# Tuning a minibinder against YdaS

The target was YdaS, a Cro-superfamily DNA-binding transcriptional regulator from Martelella: MKARLSSKDMLAESRKICLQTGMEYFCTLAKQTAGGPVALAKAIGNVSPQAVSQWKRVPAGRVLQVERIVSISRHDLRPDIYGHHSSELEAE

The starting design was a 94-residue minibinder: SEARAERNREQTRLFRRFMREAYEILDLIAEEDVDKKEIKERFKNLMKIIKEMAKKIPPKHVENLMYIAKHIKKFFKSVEKEKEEEEEEEEEED

Here is the predicted structure of the unmutated complex.
Amino acid sequence: MKARLSSKDMLAESRKICLQTGMEYFCTLAKQTAGGPVALAKAIGNVSPQAVSQWKRVPAGRVLQVERIVSISRHDLRPDIYGHHSSELEAE
Amino acid sequence: SEARAERNREQTRLFRRFMREAYEILDLIAEEDVDKKEIKERFKNLMKIIKEMAKKIPPKHVENLMYIAKHIKKFFKSVEKEKEEEEEEEEEED
Repeated sequence: MKARLSSKDMLAESRKICLQTGMEYFCTLAKQTAGGPVALAKAIGNVSPQAVSQWKRVPAGRVLQVERIVSISRHDLRPDIYGHHSSELEAE
Repeated sequence: SEARAERNREQTRLFRRFMREAYEILDLIAEEDVDKKEIKERFKNLMKIIKEMAKKIPPKHVENLMYIAKHIKKFFKSVEKEKEEEEEEEEEED
């Protein structure tokens, strides 16, 4: 009998899936906002449209450029690097 | 261009609301005293958010949101089963 996922392990896996889904969602939104992967690649420079089209998350080295180009926060694009939005910063 | 920016801001707000709700449900499931009624009601709200987003986002992302919801439900059912088994073991030992 081998160990099975504990409640802690399932919680961690669920949070990982949410994190990965969020990064993929905003990567796609960045491409759409720019007018497609070709347009985004052109705006960034030194990256092929094919590479941008295949991104499942914005690469770490491109996050700040993409944020500037499409006005999608680094905290949405890569919360694994920059953290999630603070509730204090989003309070209205 | 302004219309596109406003649509993207709205999609961003909806997605953030979805994720906040999803994380809150996960936290409720992980609590020692599981409030099944609150979890079920919040899950219904989560599904309503998906339904609203489905009108505004590509089908692939709807599939990804449904995958999250399915995974949360699986986690919840797993926790319910563990607690039922623990209760049965305690009764058998008495």

The site was a largely helical surface running from target Ser7 to Thr33, together with Asp76, His84 and His85. The binder met it with its first and third helices. All structures and binding effects described here were computed, not measured in a laboratory.

Each trial made one or two swaps in the incumbent, the best design so far, and was compared with it.

## Trial 1

Asparagine 64 to lysine changed a third-helix residue that grazed target Thr21 and Glu24. Predicted binding was reduced. The lysine packed against Thr21 and formed a salt bridge with Glu24, but binder Gln11 lost its backbone hydrogen bond to target Tyr25. The longer side chain may have unsettled the fit.

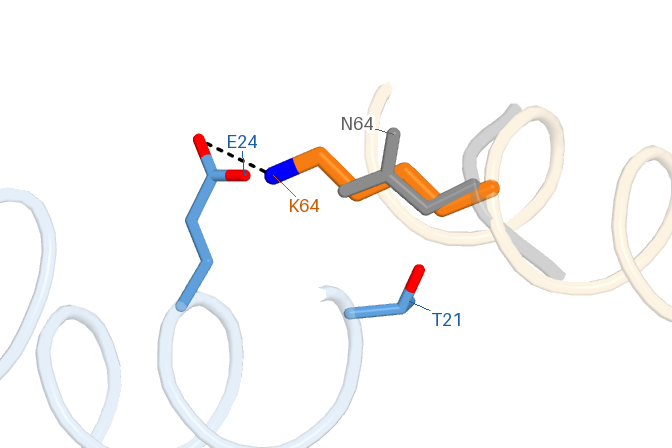
Asparagine 64 to lysine beside Thr21 and Glu24, with the old side chain gray, the new one orange and target residues blue. Dashes in these pictures mark polar contacts in a single prediction; the description keeps to bonds found in a majority of the models.

## Trial 2

Two first-helix swaps came together: methionine 19 to proline and aspartate 27 to asparagine. The methionine had rested on target Cys18 and Thr21, and the aspartate had a salt bridge with target Arg15. The pair was predicted to be strongly deleterious, and the binder could not be placed reliably. Proline disrupts helices and asparagine lacks the charge, so either could have been responsible.

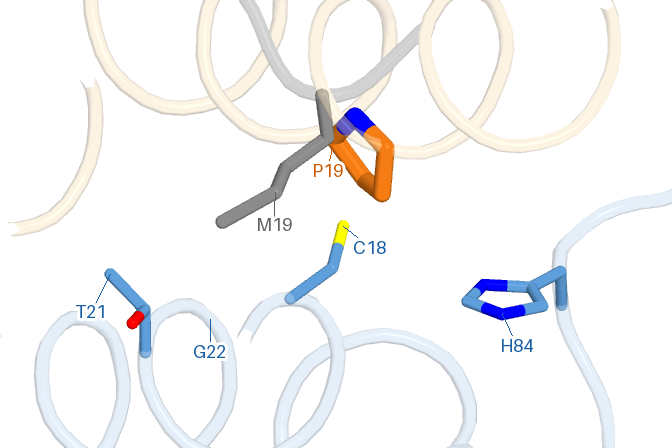
Methionine 19 to proline, with target Cys18, Thr21, Gly22 and His84.

## Trial 3

Glutamine 11 to asparagine shortened a first-helix residue that had a backbone hydrogen bond with target Tyr25. Predicted binding improved, and this design became the incumbent. The asparagine only brushed Tyr25, while binder Leu26 gained contact with target Leu11 and binder Arg4 stopped packing on target Thr33. These shifts did not clearly explain the gain.

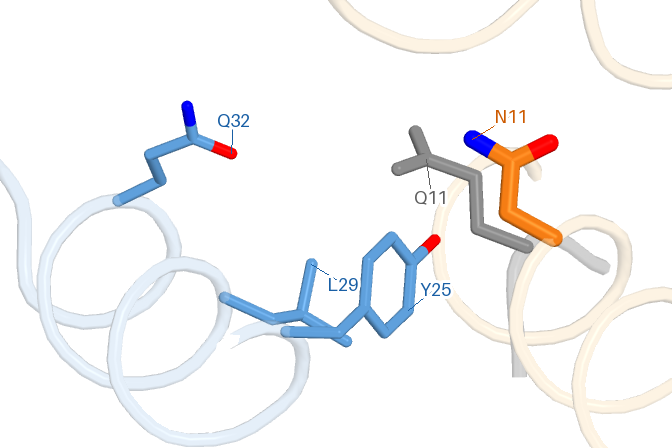
Glutamine 11 to asparagine, with target Tyr25, Leu29 and Gln32.

## Trial 4

Asparagine 11 to leucine put a hydrophobic side chain at that light contact with target Tyr25. The swap was predicted to be neutral and was not kept. Leucine restored the backbone hydrogen bond and reached target Leu29, but binder Leu26 left target Arg15. Extra contact here apparently offered little net benefit.

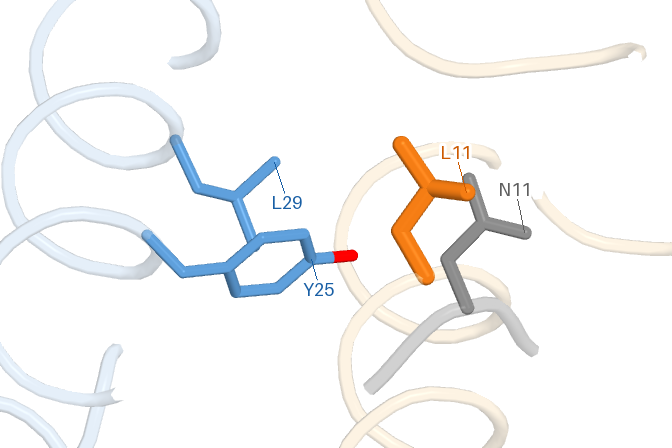
Asparagine 11 to leucine, with target Tyr25 and Leu29.

## Trial 5

Asparagine 11 to aspartate introduced a negative charge where the amide had skimmed target Tyr25. Predicted binding fell sharply. Aspartate touched Tyr25 just as lightly, so contacts gave no explanation. Since the two side chains are similar in shape, charge was the likely cause.

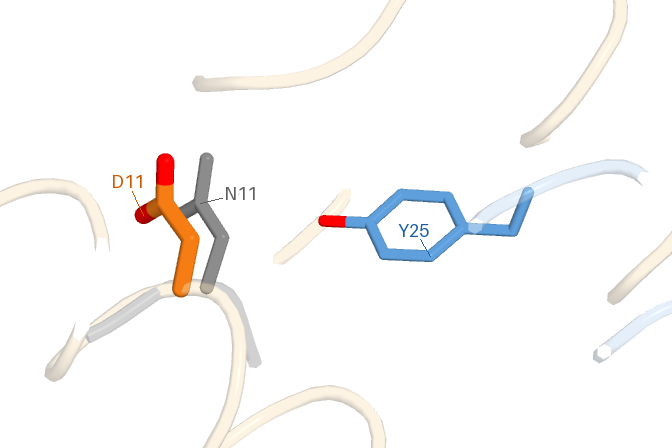
Asparagine 11 to aspartate, with target Tyr25.

## Trial 6

Asparagine 64 to histidine placed a ring at the slight contact with target Thr21 and Glu24. This was predicted to be highly deleterious. Histidine packed on Thr21 and Tyr25, but binder Phe15 and Met19 lost Thr21, and binder Leu26 lost target Leu11. As with lysine, added bulk seemed to disturb contacts elsewhere.

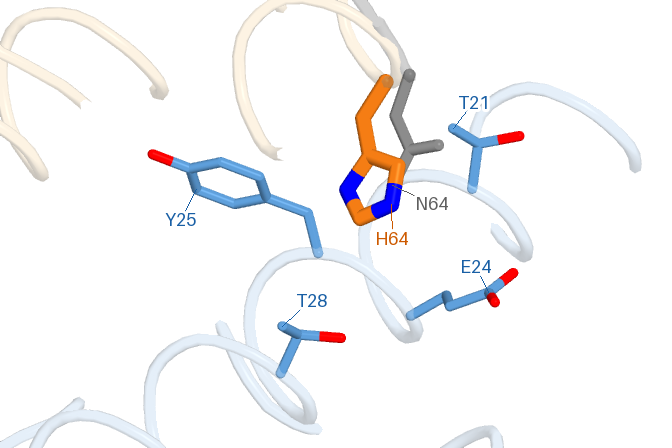
Asparagine 64 to histidine, with the old binder laid onto the new pose beside target Thr21, Glu24, Tyr25 and Thr28.

## Trial 7

Leucine 26 to histidine, in the first helix, accompanied isoleucine 68 to threonine, in the third. The leucine had touched target Leu11, Ser14 and Arg15, and the isoleucine target Cys18 and Thr21. Predicted binding improved, making this the incumbent, with Asn11 retained.

His26 kept the leucine's partners, added Cys18 and hydrogen-bonded to Ser14. Thr68 stayed against Cys18 and hydrogen-bonded to Thr21, while binder His61 gained a hydrogen bond to target Thr28. Pairing polar groups with the target's hydroxyls probably helped, though neither swap was tested alone.

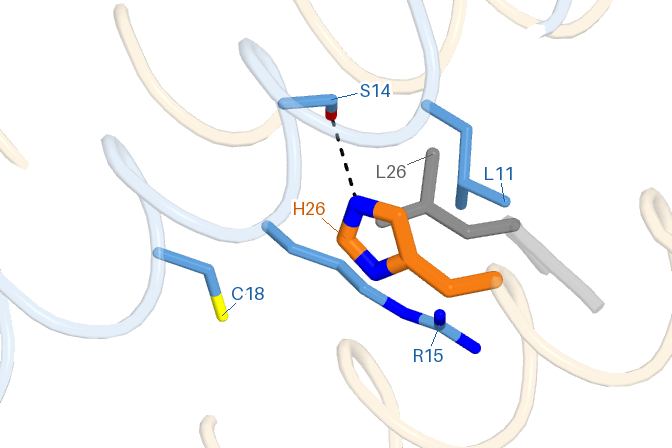
Leucine 26 to histidine, with target Leu11, Ser14, Arg15 and Cys18.

## Trial 8

Asparagine 8 to glutamine was paired with methionine 19 to glycine, both in the first helix. The asparagine had grazed target Leu29 and Thr33, and the methionine had covered target Cys18 and Gly22. The combination reduced predicted binding. Gln8 packed on Leu29, but Gly19 made no lasting contact, and binder Tyr23 and His26 both lost Cys18. Glycine plausibly left a gap and loosened the helix, although its effect was not isolated.

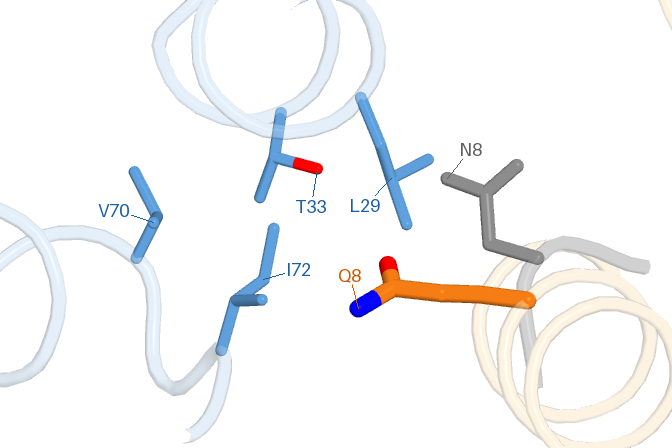
Asparagine 8 to glutamine, with target Leu29, Thr33, Val70 and Ile72.

## Trial 9

Threonine 12 to valine and phenylalanine 15 to methionine altered the first helix. Both old residues touched target Phe26, and the phenylalanine also met Thr21 and Tyr25. Predicted binding was essentially unchanged, so the incumbent stayed. Val12 kept Phe26, and Met15 kept Tyr25 and Phe26 while losing Thr21. Hydrophobic cover of these target rings may have been sufficient.

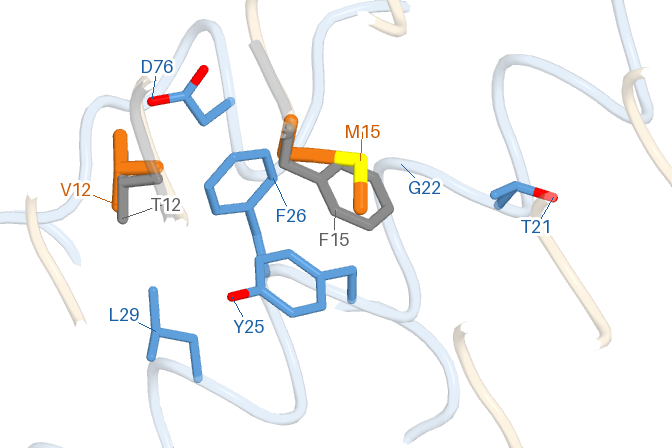
Phenylalanine 15 to methionine and threonine 12 to valine, with target residues including Thr21, Tyr25 and Phe26.

## Trial 10

Threonine 12 to valine, at the contact with target Phe26, was next tried alone. It was predicted to be neutral. Valine, similar in shape, packed on the same ring, suggesting that the hydroxyl was dispensable and that the previous trial had hidden no large opposing effects.

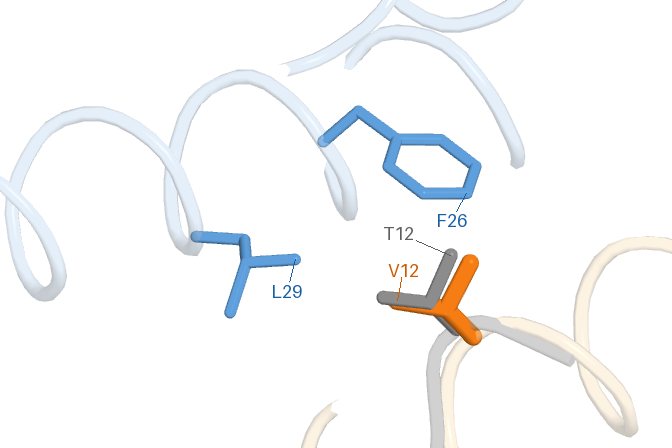
Threonine 12 to valine, with target Phe26 and Leu29.

## Trial 11

Arginine 20 to methionine, in the first helix, came with phenylalanine 75 to tyrosine, in the third. The arginine had no consistent target partner, while the phenylalanine lay against target Ser7, Met10 and Leu11. Predicted binding stayed about level, and neither swap was kept. Tyr75 preserved those contacts. Met20 reached target His85, Ser86, Ser87 and Glu90, and binder Arg16 gained a salt bridge with Glu90. That terminal stretch may be too mobile to reward contact.

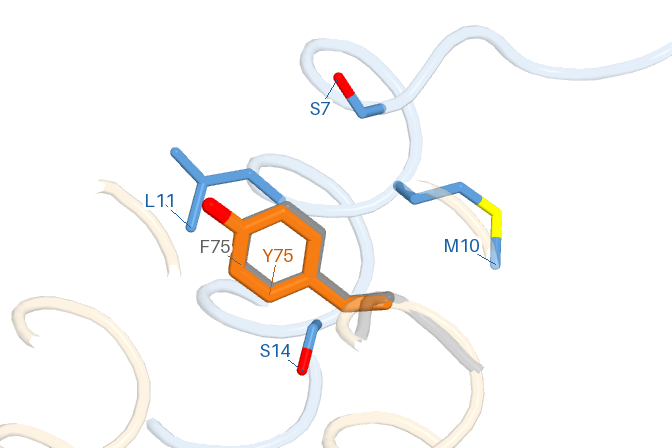
Phenylalanine 75 to tyrosine, with target Ser7, Met10, Leu11 and Ser14.

## Trial 12

Histidine 71 to valine removed a third-helix ring from target Ile17. The prediction was neutral. Valine touched target Ser14 instead, while binder Asn64 lost target Thr21 and binder Ile72 lost its backbone hydrogen bond to Ser14. Those contacts and the ring appeared nonessential.

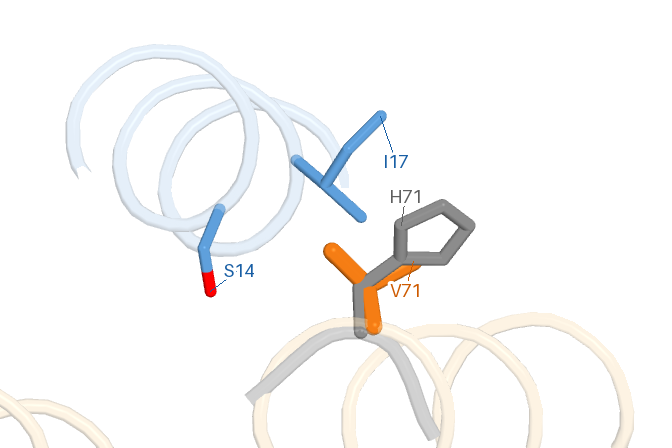
Histidine 71 to valine, with target Ser14 and Ile17.

## Trial 13

Phenylalanine 15 to histidine joined methionine 19 to isoleucine. The phenylalanine had packed against target Thr21, Tyr25 and Phe26, and the methionine against target Cys18 and Gly22. Predicted binding was greatly reduced. His15 kept the two rings but lost Thr21, and Ile19 scarcely reached Cys18 and His84. A polar ring on a hydrophobic patch, a shorter branched side chain, or both could have been to blame.

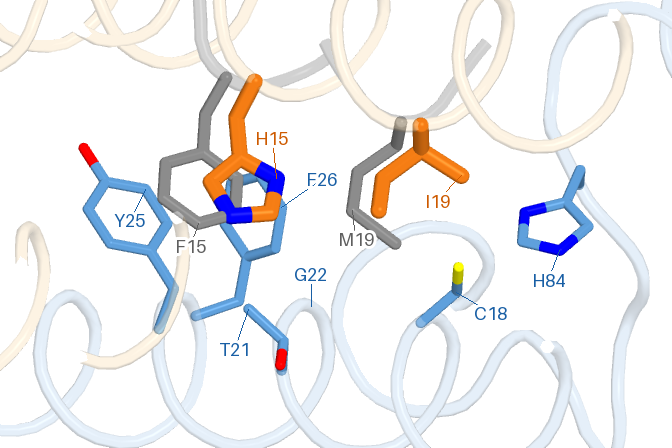
Phenylalanine 15 to histidine and methionine 19 to isoleucine, with target residues including Cys18, Gly22, Tyr25 and Phe26.

## Trial 14

Serine 78 to alanine removed a third-helix hydroxyl beside target Ser7. Predicted binding was effectively unchanged, and the incumbent remained. Alanine touched both Ser7 and target Met10, so either small side chain seemed adequate.

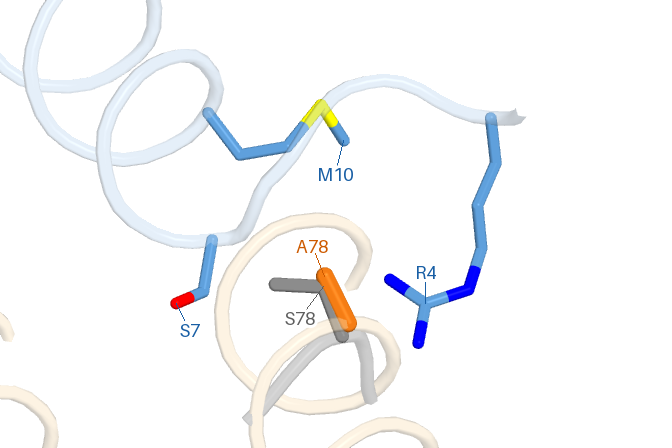
Serine 78 to alanine, with target Arg4, Ser7 and Met10.

## Trial 15

Tyrosine 23 to phenylalanine, in the first helix, was combined with glutamate 82 to isoleucine, in the third. The tyrosine had contacted target Cys18, Leu19 and His84, and the glutamate had hydrogen-bonded to target Ser7. Together they were predicted to be neutral and were not kept. Phe23 retained its partners and added target Arg15, while Ile82 only skimmed target Arg4, Ser7 and Met10. The lost hydrogen bonds either mattered little or were offset.

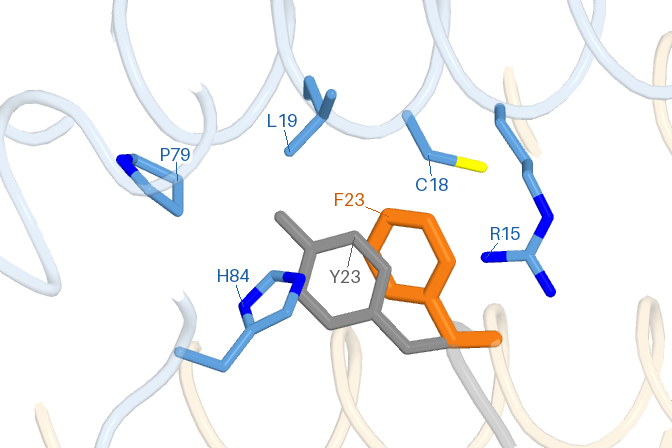
Tyrosine 23 to phenylalanine, with target Arg15, Cys18, Leu19, Pro79 and His84.

## Trial 16

Phenylalanine 15 to histidine was paired with histidine 61 to asparagine, in the third helix. The phenylalanine had covered target Thr21, Tyr25 and Phe26. The histidine had touched target Glu24, Tyr25 and Thr28, hydrogen-bonding to the last. Predicted binding dropped steeply. His15 again lost Thr21, and Asn61 lost Glu24 and moved its hydrogen bond to Tyr25's backbone. Two large losses sharing His15 cast suspicion on its polarity, without isolating it.

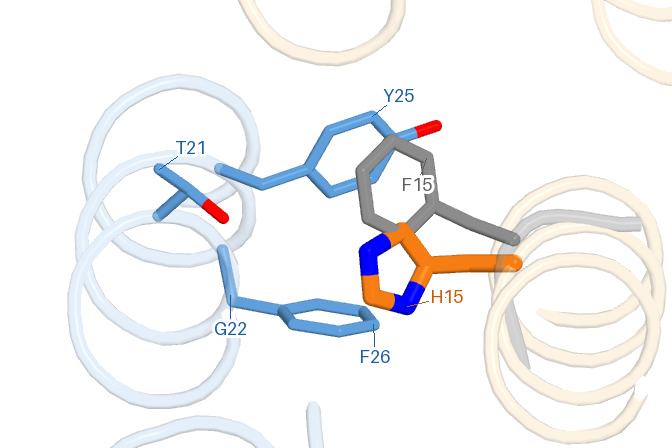
Phenylalanine 15 to histidine, with target Thr21, Gly22, Tyr25 and Phe26.

## The final design and what the target favors

The best design came from trial 7 and carried glutamine 11 to asparagine, leucine 26 to histidine and isoleucine 68 to threonine. Its predicted binding was greatly improved over the start, with a confidently modelled interface.

Its sequence was: SEARAERNRENTRLFRRFMREAYEIHDLIAEEDVDKKEIKERFKNLMKIIKEMAKKIPPKHVENLMYTAKHIKKFFKSVEKEKEEEEEEEEEED

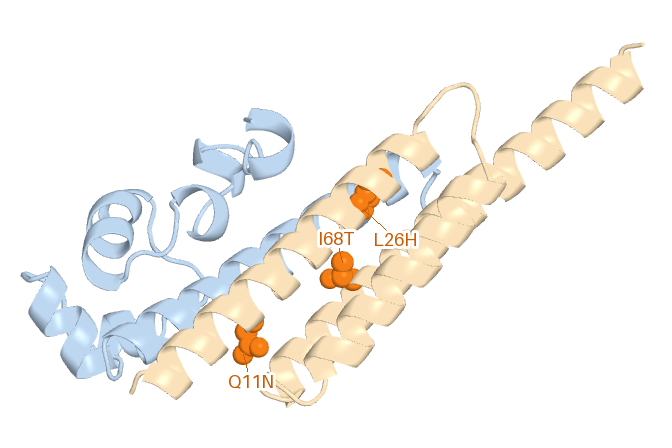
The final complex, with the target pale blue, the binder pale orange and side chains differing from the start as orange spheres.

The predictions favored a hydrophobic center on the binder: phenylalanine or methionine at 15 against target Tyr25 and Phe26, methionine at 19 over target Cys18, and aromatic rings at 23 and 75. Around it they favored His26 and Thr68 together, hydrogen-bonding to target Ser14 and Thr21. Binder Arg16 and Asp27 formed salt bridges with target Asp76 and Arg15, and binder His61 hydrogen-bonded to target Thr28, though their separate worth was untested. Binder positions 12, 71 and 78 tolerated small nonpolar side chains.

At binder position 11, the predictions favored uncharged asparagine or leucine and argued against aspartate. At 64, they preferred asparagine to the bulkier lysine or histidine. Histidine at 15 and proline, glycine or isoleucine at 19 also looked worth avoiding, though each appeared only alongside another swap.